A nanobody against a peptide ABC transporter substrate-binding protein

The surface this nanobody covered was a short loop, the helical stretches on either side of it, and part of a helix near the start of the chain. It belonged to a peptide ABC transporter substrate-binding protein from Gammaproteobacteria, or possibly one domain of it.

The target sequence was: MRMRESDWKVFKRIRALALERFSQRILDECREICMKQTSSAHERYLELFRLIHERDKLIAAAFDRFSRSSAYMSLRLIRSMNLLTDAEVAELSAEAQEVTDPEG

The starting nanobody was: QVQLAETGGGLVQPGGARTLSCAASESILSFSVIGWYRQAPGKPRELVAEIFRYGYTIYGDSLKGRFTISRDNAANTVNLQMNNLAPEDTALYYCNANPAENDDGDDYWGQGTQVTVSS

Folding the sequences together gives this model.
Amino acid sequence: MRMRESDWKVFKRIRALALERFSQRILDECREICMKQTSSAHERYLELFRLIHERDKLIAAAFDRFSRSSAYMSLRLIRSMNLLTDAEVAELSAEAQEVTDPEG
Amino acid sequence: QVQLAETGGGLVQPGGARTLSCAASESILSFSVIGWYRQAPGKPRELVAEIFRYGYTIYGDSLKGRFTISRDNAANTVNLQMNNLAPEDTALYYCNANPAENDDGDDYWGQGTQVTVSS
């Protein structure tokens, strides 16, 4: 199902906000790993490596397909990761909200 | 402007193997994701496999393990290795690509190559 143009304009903006929020969340997780006093430096390096690899898979799935034809799939994933506010979701049409509801 | 051309389709016996190839008119590294979809008669188009610019891959739920997607940078192609083919794999297979910079929101499709698995 192809997203209507009014929803595409909203999606472009809120996707950019979601990507920034997710990136900051990842950076926060990285900082916590780096600051662990109870782990050796080698253990922290390995944990950081694993985190970055796992988070990159989520970025690819949710953000790297950036087209009208993939927008509903991407938006459903973004919503499932709690990266949008209720007000941002409310800017979408009722149809887009229903189709991309992660609980539906 | 971007042109995608699929090759490698044809008739194959059950249990057989086949490799599909997608050639692009631009560098395949200019796409954030490129991959394969298929459509059987009377059915919706479904994801088969895709590969992201940095090498991560995703497969359709029912196809994991039998199909492998890969990139050939020297040939500028994205290839789909299909093994242990069955009649339910009969479909028109399409290449699809999403540009890395895609403000317009358009993706690109090839014309498709038919794979037919005989009974």

Every structure and every effect on binding came from prediction, and none was measured. Numbering ran sequentially along each chain, with no antibody scheme. Mutations were always in the binder, and each candidate was built on and compared with the baseline, the best design up to that point.

We began with Tyr54 to Arg, Ala100 to Ile and Asp103 to Glu, and the variant's predicted binding far outperformed the starting design's. Tyr54, in CDR2, had made no steady contact, whereas Arg lay against the target's Ile59 and Ala60 and formed salt bridges with Asp56 and Asp64. In CDR3, the longer Glu103 made a salt bridge with the target's Lys12 and backbone hydrogen bonds to Trp8 and Lys12, while Ile100 only grazed Phe66. Better charge pairing probably helped, although the binder's Asp106 lost its salt bridge to Arg68. All three mutations entered the baseline.

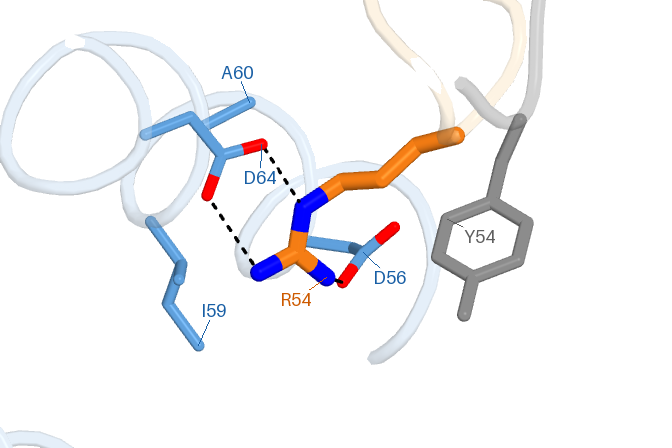
Tyr54 to Arg beside the target's Asp56, Ile59, Ala60 and Asp64, with the old side chain gray, the new one orange and target residues blue. In every panel, a dashed line is a polar contact in that particular model; a bond that most other predictions lack is treated as absent in the text.

Arg54 to His with Asp104 to Gln made the binder less sticky in the model. His, shorter and mostly uncharged, gave up the salt bridges and merely brushed the target's Asp56, while Gln104 kept the backbone hydrogen bond to Arg68. Leaving the acidic patch without a positive partner was the likelier cost.

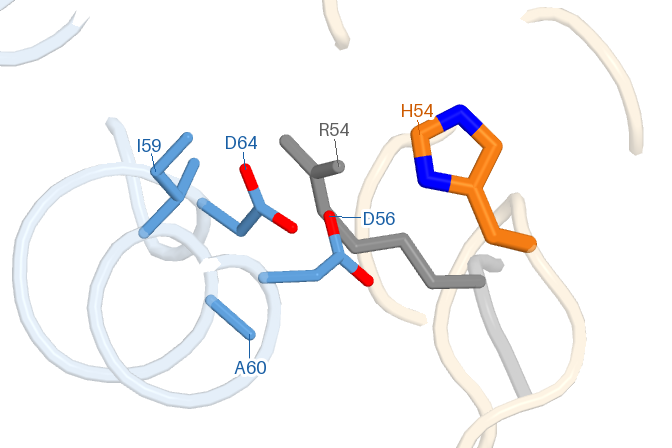
Arg54 to His, with the target's Asp56, Ile59, Ala60 and Asp64.

After Val33 to Trp and Asn102 to Ile, predicted binding was far worse than the baseline's, and the binder could not be placed with confidence. Val33, in CDR1, had rested on the target's Asp64 and Arg65, where Trp may have been too bulky. Ile also lacked the amide with which Asn102 had bonded to the target's Phe66 backbone.

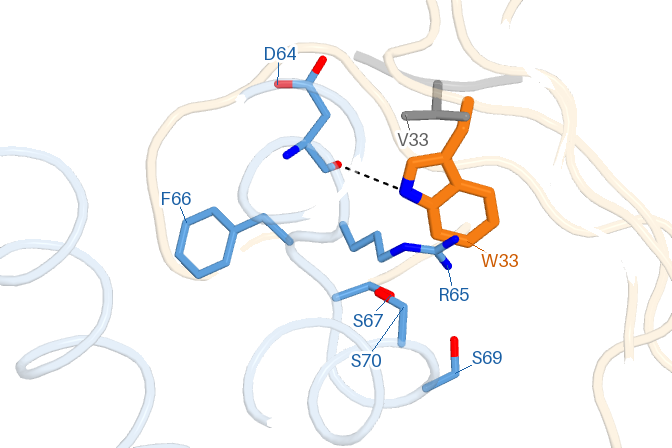
Val33 to Trp, with the target's Asp64 through Ser67, Ser69 and Ser70.

With Arg54 to Tyr, Asn98 to Tyr and Asn102 to Pro, computed binding roughly paralleled the baseline's. Position 54 lost its salt bridges, and positions 98 and 102 lost hydrogen bonds to the target's Ser67 and Phe66. In exchange, Tyr98 leaned on Arg65 and Ser67, and Pro102 on Trp8 and Phe66. New packing may have offset the lost polar contacts, but the baseline stayed.

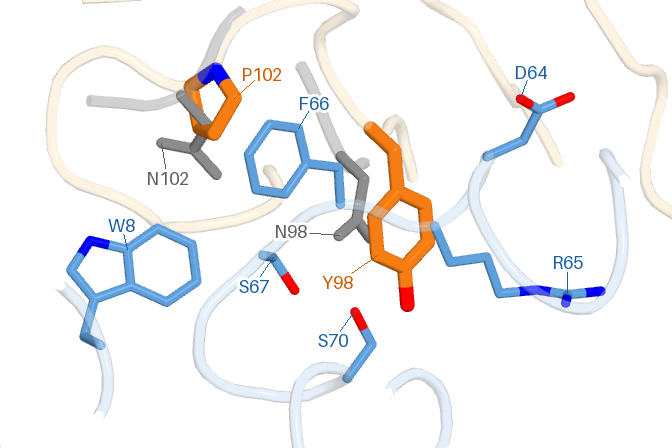
Asn98 to Tyr and Asn102 to Pro, with the target's Trp8, Asp64 through Ser67, and Ser70.

Phe52 to Tyr and Tyr56 to Val rendered the binder much less sticky in the prediction. These CDR2 rings had covered the target helix around Ala60. Tyr52 still touched the target's Asp64 but left Ala60, and the short Val56 lost the packing and the hydrogen bond to the target's Asp56. Uncovering the helix was a plausible cause.

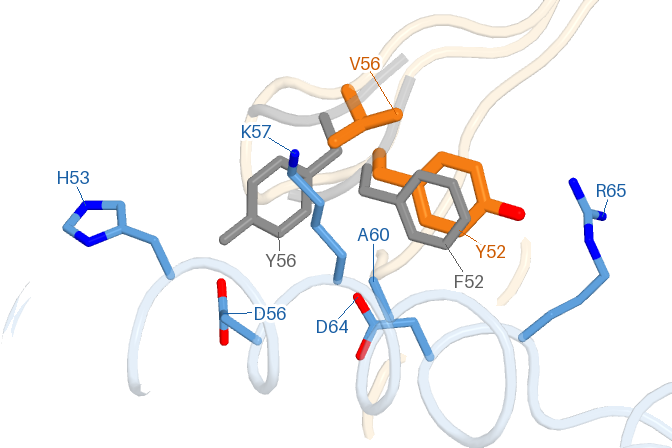
Phe52 to Tyr and Tyr56 to Val, with the target's His53, Asp56, Lys57, Ala60, Asp64 and Arg65.

Modelled binding after Pro99 to Trp, Asp104 to Trp and Gly105 to Trp was far worse, with no reliable placement. Pro99 had scarcely touched the target, but the backbones of Asp104 and Gly105 had hydrogen-bonded to its Arg68. So close an approach probably left little room for large rings.

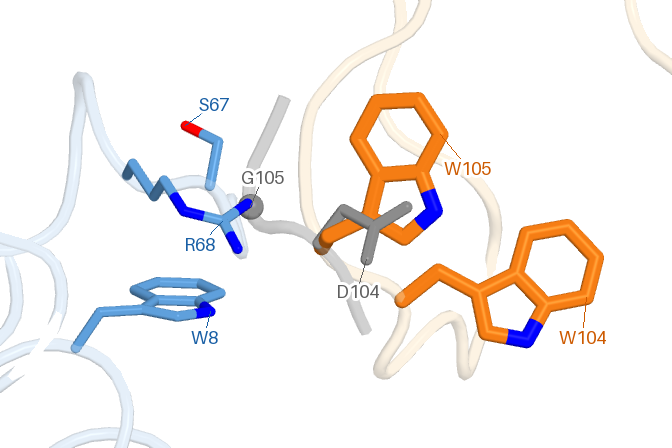
Gly105 to Trp and Asp104 to Trp, with the target's Trp8, Ser67 and Arg68.

The variant with Ser32 to Gly and Arg54 to Gly was predicted to outperform the baseline. Ser32 lost its hydrogen bond to the target's Asp64 backbone, and position 54 lost its salt bridges. However, the binder's neighboring Arg53 now paired with the target's Asp56 and Asp64. The acidic patch apparently welcomed an Arg from either position, and glycine may have given this one room. Both mutations were carried forward.

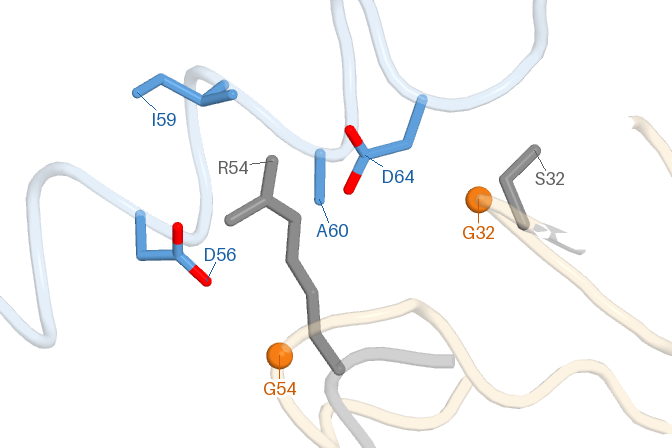
Arg54 to Gly and Ser32 to Gly, with the target's Asp56, Ile59, Ala60 and Asp64.

Gly105 to Arg, Asp106 to Asn and Asp107 to Glu left the binder far less sticky by prediction, and its position uncertain. Gly105 had bonded backbone to backbone with the target's Arg68, Asp106 had paired with Arg2, and Asp107 had sat on Ser67 while hydrogen-bonding to Ser69. Added bulk and positive charge near Arg68 could both have hurt.

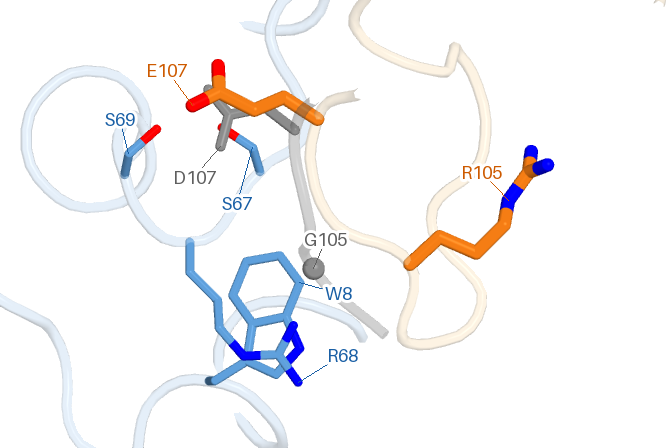
Asp107 to Glu and Gly105 to Arg, with the target's Trp8, Ser67, Arg68 and Ser69.

Following Phe52 to Leu and Glu103 to Asn, computed binding was much worse than the baseline's. Leu still met the target's Ala60 and Asp64 but no longer Arg65. Asn103 kept the backbone bonds, yet offered the target's Lys12 only a neutral hydrogen bond in place of a salt bridge. Either loss could have mattered.

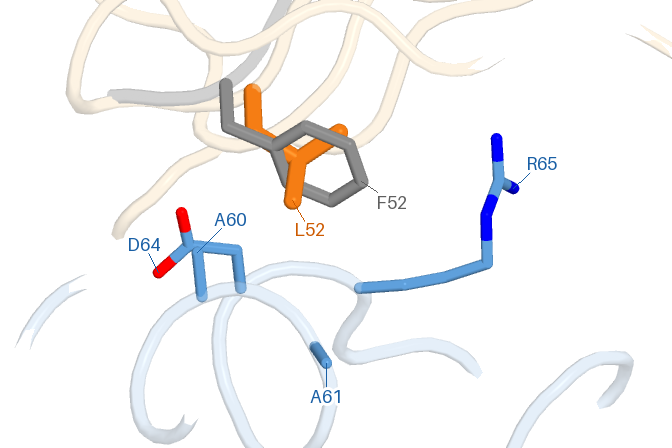
Phe52 to Leu, with the target's Ala60, Ala61, Asp64 and Arg65.

The Ile58 to Asn and Asn98 to His variant outperformed the baseline in predicted binding. Position 58, in CDR2, gave up a faint touch on the target's Arg65, and His98, like Asn before it, lay against Arg65 and hydrogen-bonded to Ser67. The contacts did not explain the gain. Both mutations joined the baseline.

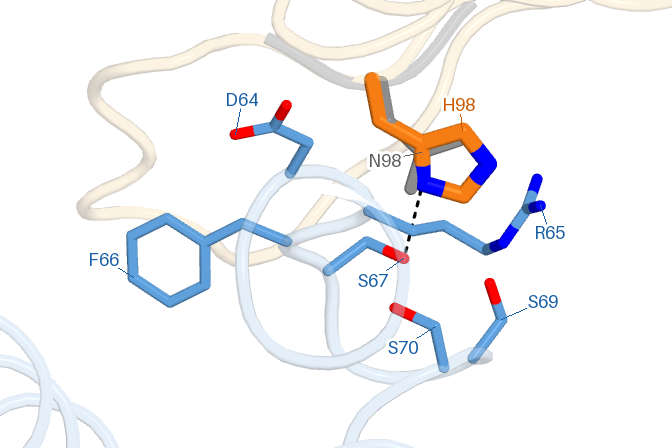
Asn98 to His, with the target's Asp64 through Ser67, Ser69 and Ser70.

Gly105 to Ala with Asp107 to Tyr was expected to make the binder far less sticky, and no dependable complex emerged. Even a methyl group might have disturbed the backbone pairing with the target's Arg68, but Tyr also replaced the compact carboxylate that had bonded to Ser69.

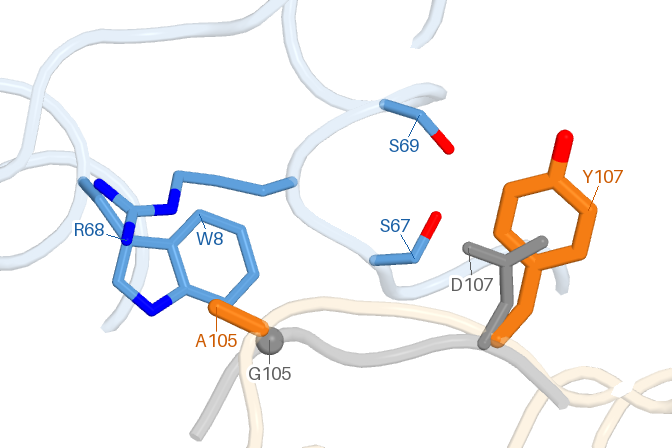
Gly105 to Ala and Asp107 to Tyr, with the target's Trp8, Ser67, Arg68 and Ser69.

Predicted binding after Gly32 to His and Tyr56 to Gln was far worse, again without a trustworthy placement. His added bulk where Gly had just skimmed the target's Asp64, and Gln removed the ring resting on its Lys57. Crowding or lost packing might have been responsible.

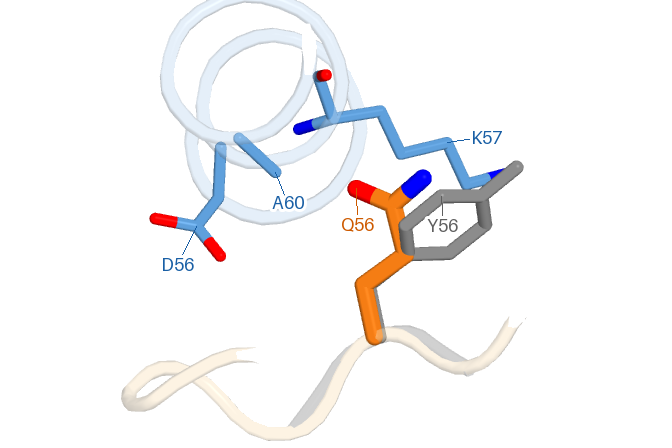
Tyr56 to Gln, laid onto the earlier design's pose, with the target's Asp56, Lys57 and Ala60.

With Val33 to Ile and Phe52 to Ser, modelled binding fell far short of the baseline's. Ile preserved the contact with the target's Arg65, whereas little Ser hardly reached Ala60 and Asp64. That pointed toward the missing Phe ring, without clearing Ile.

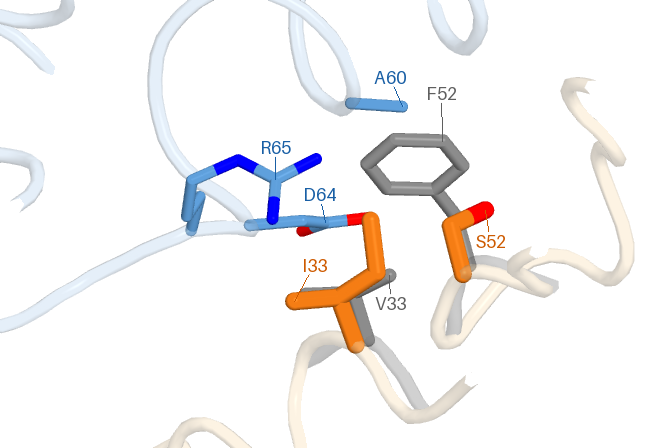
Phe52 to Ser and Val33 to Ile, with the target's Ala60, Asp64 and Arg65.

Asp104 to Glu and Gly105 to Asn made the binder much less sticky in the model, which could not settle on a complex. Both positions had held the target's Arg68 through their backbones. Since Glu kept the charge, and Gln had earlier kept that bond, suspicion fell mainly on losing glycine.

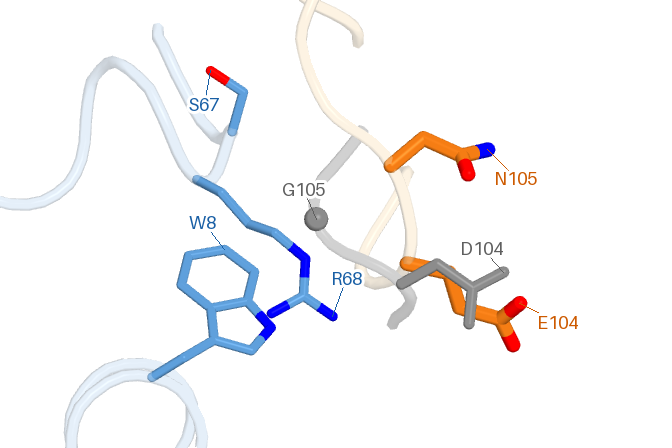
Asp104 to Glu and Gly105 to Asn, with the target's Trp8, Ser67 and Arg68.

After Val33 to Tyr and Arg53 to Glu, computed binding was far worse and the pose unreliable. Tyr put a large ring where Val had fitted against the target's Arg65. Glu replaced the salt bridge to its Asp64 with a like charge, presumably inviting repulsion.

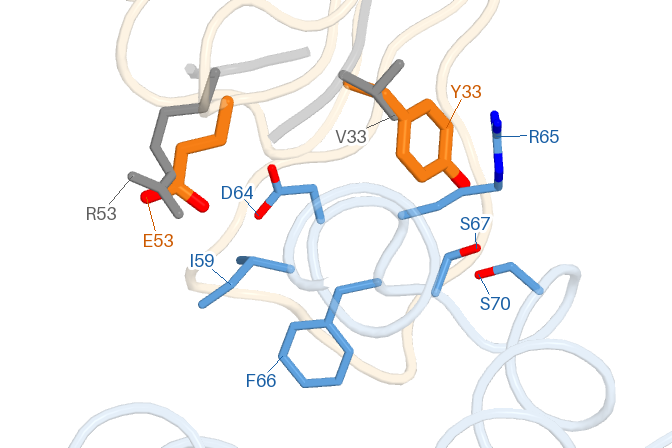
Arg53 to Glu and Val33 to Tyr, laid onto the earlier design's pose, with the target's Ile59, Asp64 through Ser67, and Ser70.

The variant carrying Val33 to Ser, Tyr56 to Phe and Ile100 to Tyr was predicted to underperform by a wide margin. Phe56 stayed on the target's Lys57, but Ser33 hardly touched Arg65, and Tyr100 now pressed on Asp64. The binder's Arg53 lost its salt bridge and its Asn102 let go of the target's Phe66, a rearrangement that new contacts elsewhere apparently did not repay.

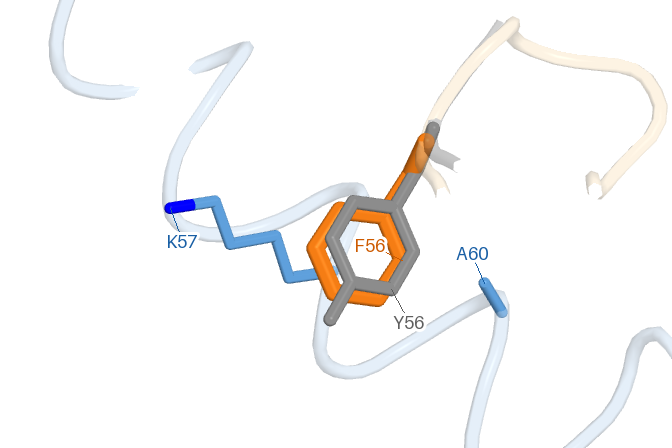
Tyr56 to Phe, with the target's Lys57 and Ala60.

Ile100 to Val with Glu103 to Leu lowered the binder's predicted stickiness. Val, like Ile, only grazed the target's Arg15 and Phe66. Leu kept the backbone bonds but could not form the salt bridge with Lys12, which again suggested that the negative charge mattered.

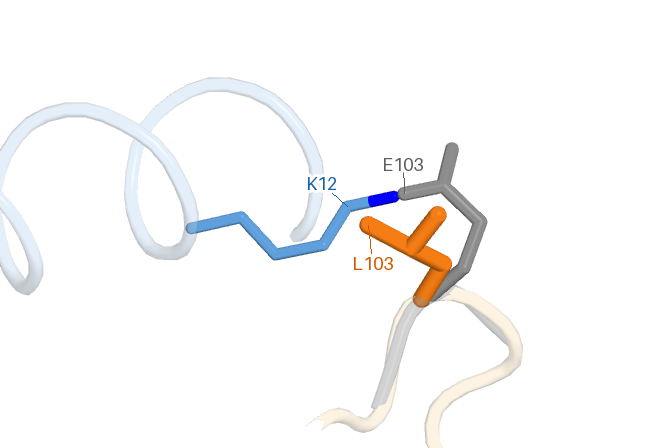
Glu103 to Leu, with the target's Lys12.

Modelled binding after Val33 to Lys, Glu50 to Gln and Asp107 to Ile was far worse, with no credible placement. Lys brought positive charge toward the target's Arg65 just as Gln removed the CDR2 salt bridge to it, and Ile could not hydrogen-bond to Ser69 as Asp had. Any of these might have contributed.

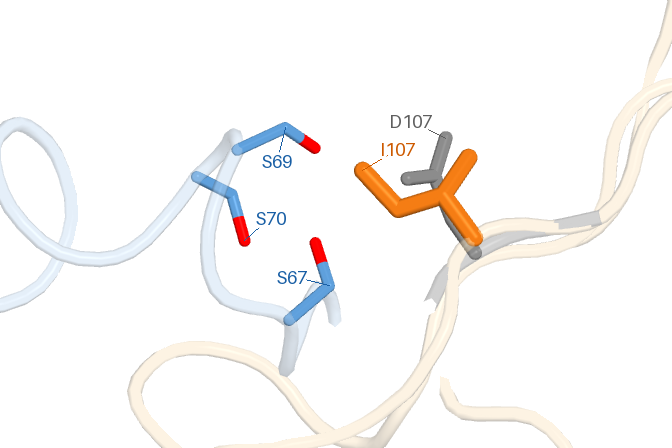
Asp107 to Ile, laid onto the earlier design's pose, with the target's Ser67, Ser69 and Ser70.

With Phe52 to Trp, Tyr56 to His and Asp104 to Leu, predicted binding trailed the baseline's badly. Yet the old contacts survived, Trp52 also reached the target's Arg65, and His56 gained a hydrogen bond to the target's Asp56. The contacts left this result unexplained.

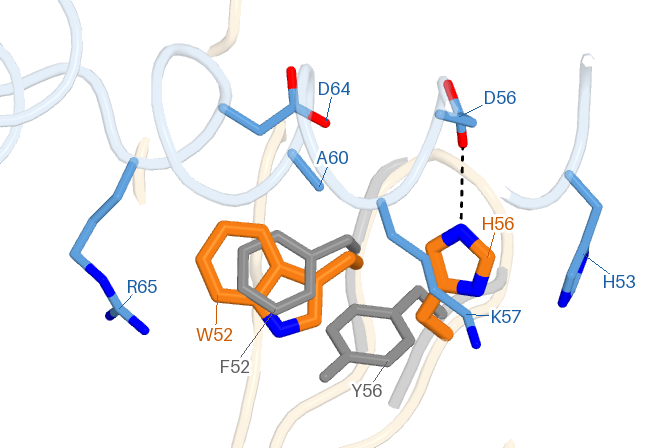
Phe52 to Trp and Tyr56 to His, with the target's His53, Asp56, Lys57, Ala60, Asp64 and Arg65.

The best design overall therefore differed from the start by Gly32, Gly54, Asn58, His98, Ile100 and Glu103. It had a confidently modelled interface and far better predicted binding.

Its sequence was: QVQLAETGGGLVQPGGARTLSCAASESILSFGVIGWYRQAPGKPRELVAEIFRGGYTNYGDSLKGRFTISRDNAANTVNLQMNNLAPEDTALYYCNAHPIENEDGDDYWGQGTQVTVSS

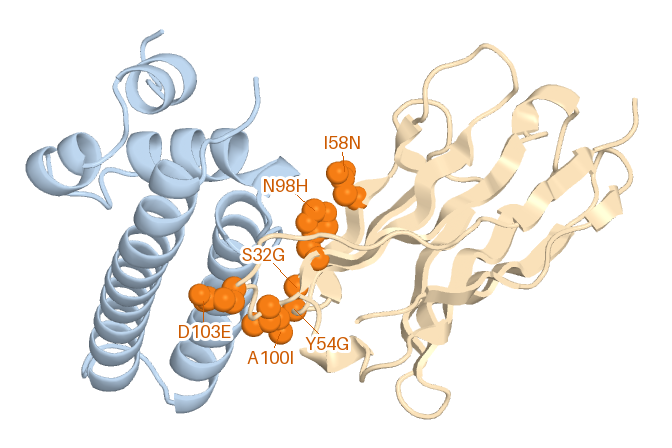
The whole final complex, with the target pale blue, the binder pale orange and the side chains that differ from the start as orange spheres.

So what did this target want? Mutations always came in groups, so each preference remained an inference. The predictions favored complementary charges: the binder's Arg53 for the target's Asp64, Glu50 for Arg65, and Glu103 for Lys12. They favored the binder's Phe52 and Tyr56 covering the target helix at Ala60 and Lys57, and a compact Val33 against Arg65. Along the target's loop and just beyond, they favored hydrogen bonds from the binder's His98 to Ser67, Asn102 to Phe66 and Asp107 to Ser69, with the backbones of Asp104 and Gly105 holding Arg68.

They argued against bulk at binder positions 32 and 33, replacing Gly105 or Phe52, neutralizing Glu103, and facing the target's charges with like ones. Extra contacts alone did not ensure better predicted binding, and a smaller side chain could be favored when a neighbor took over its job.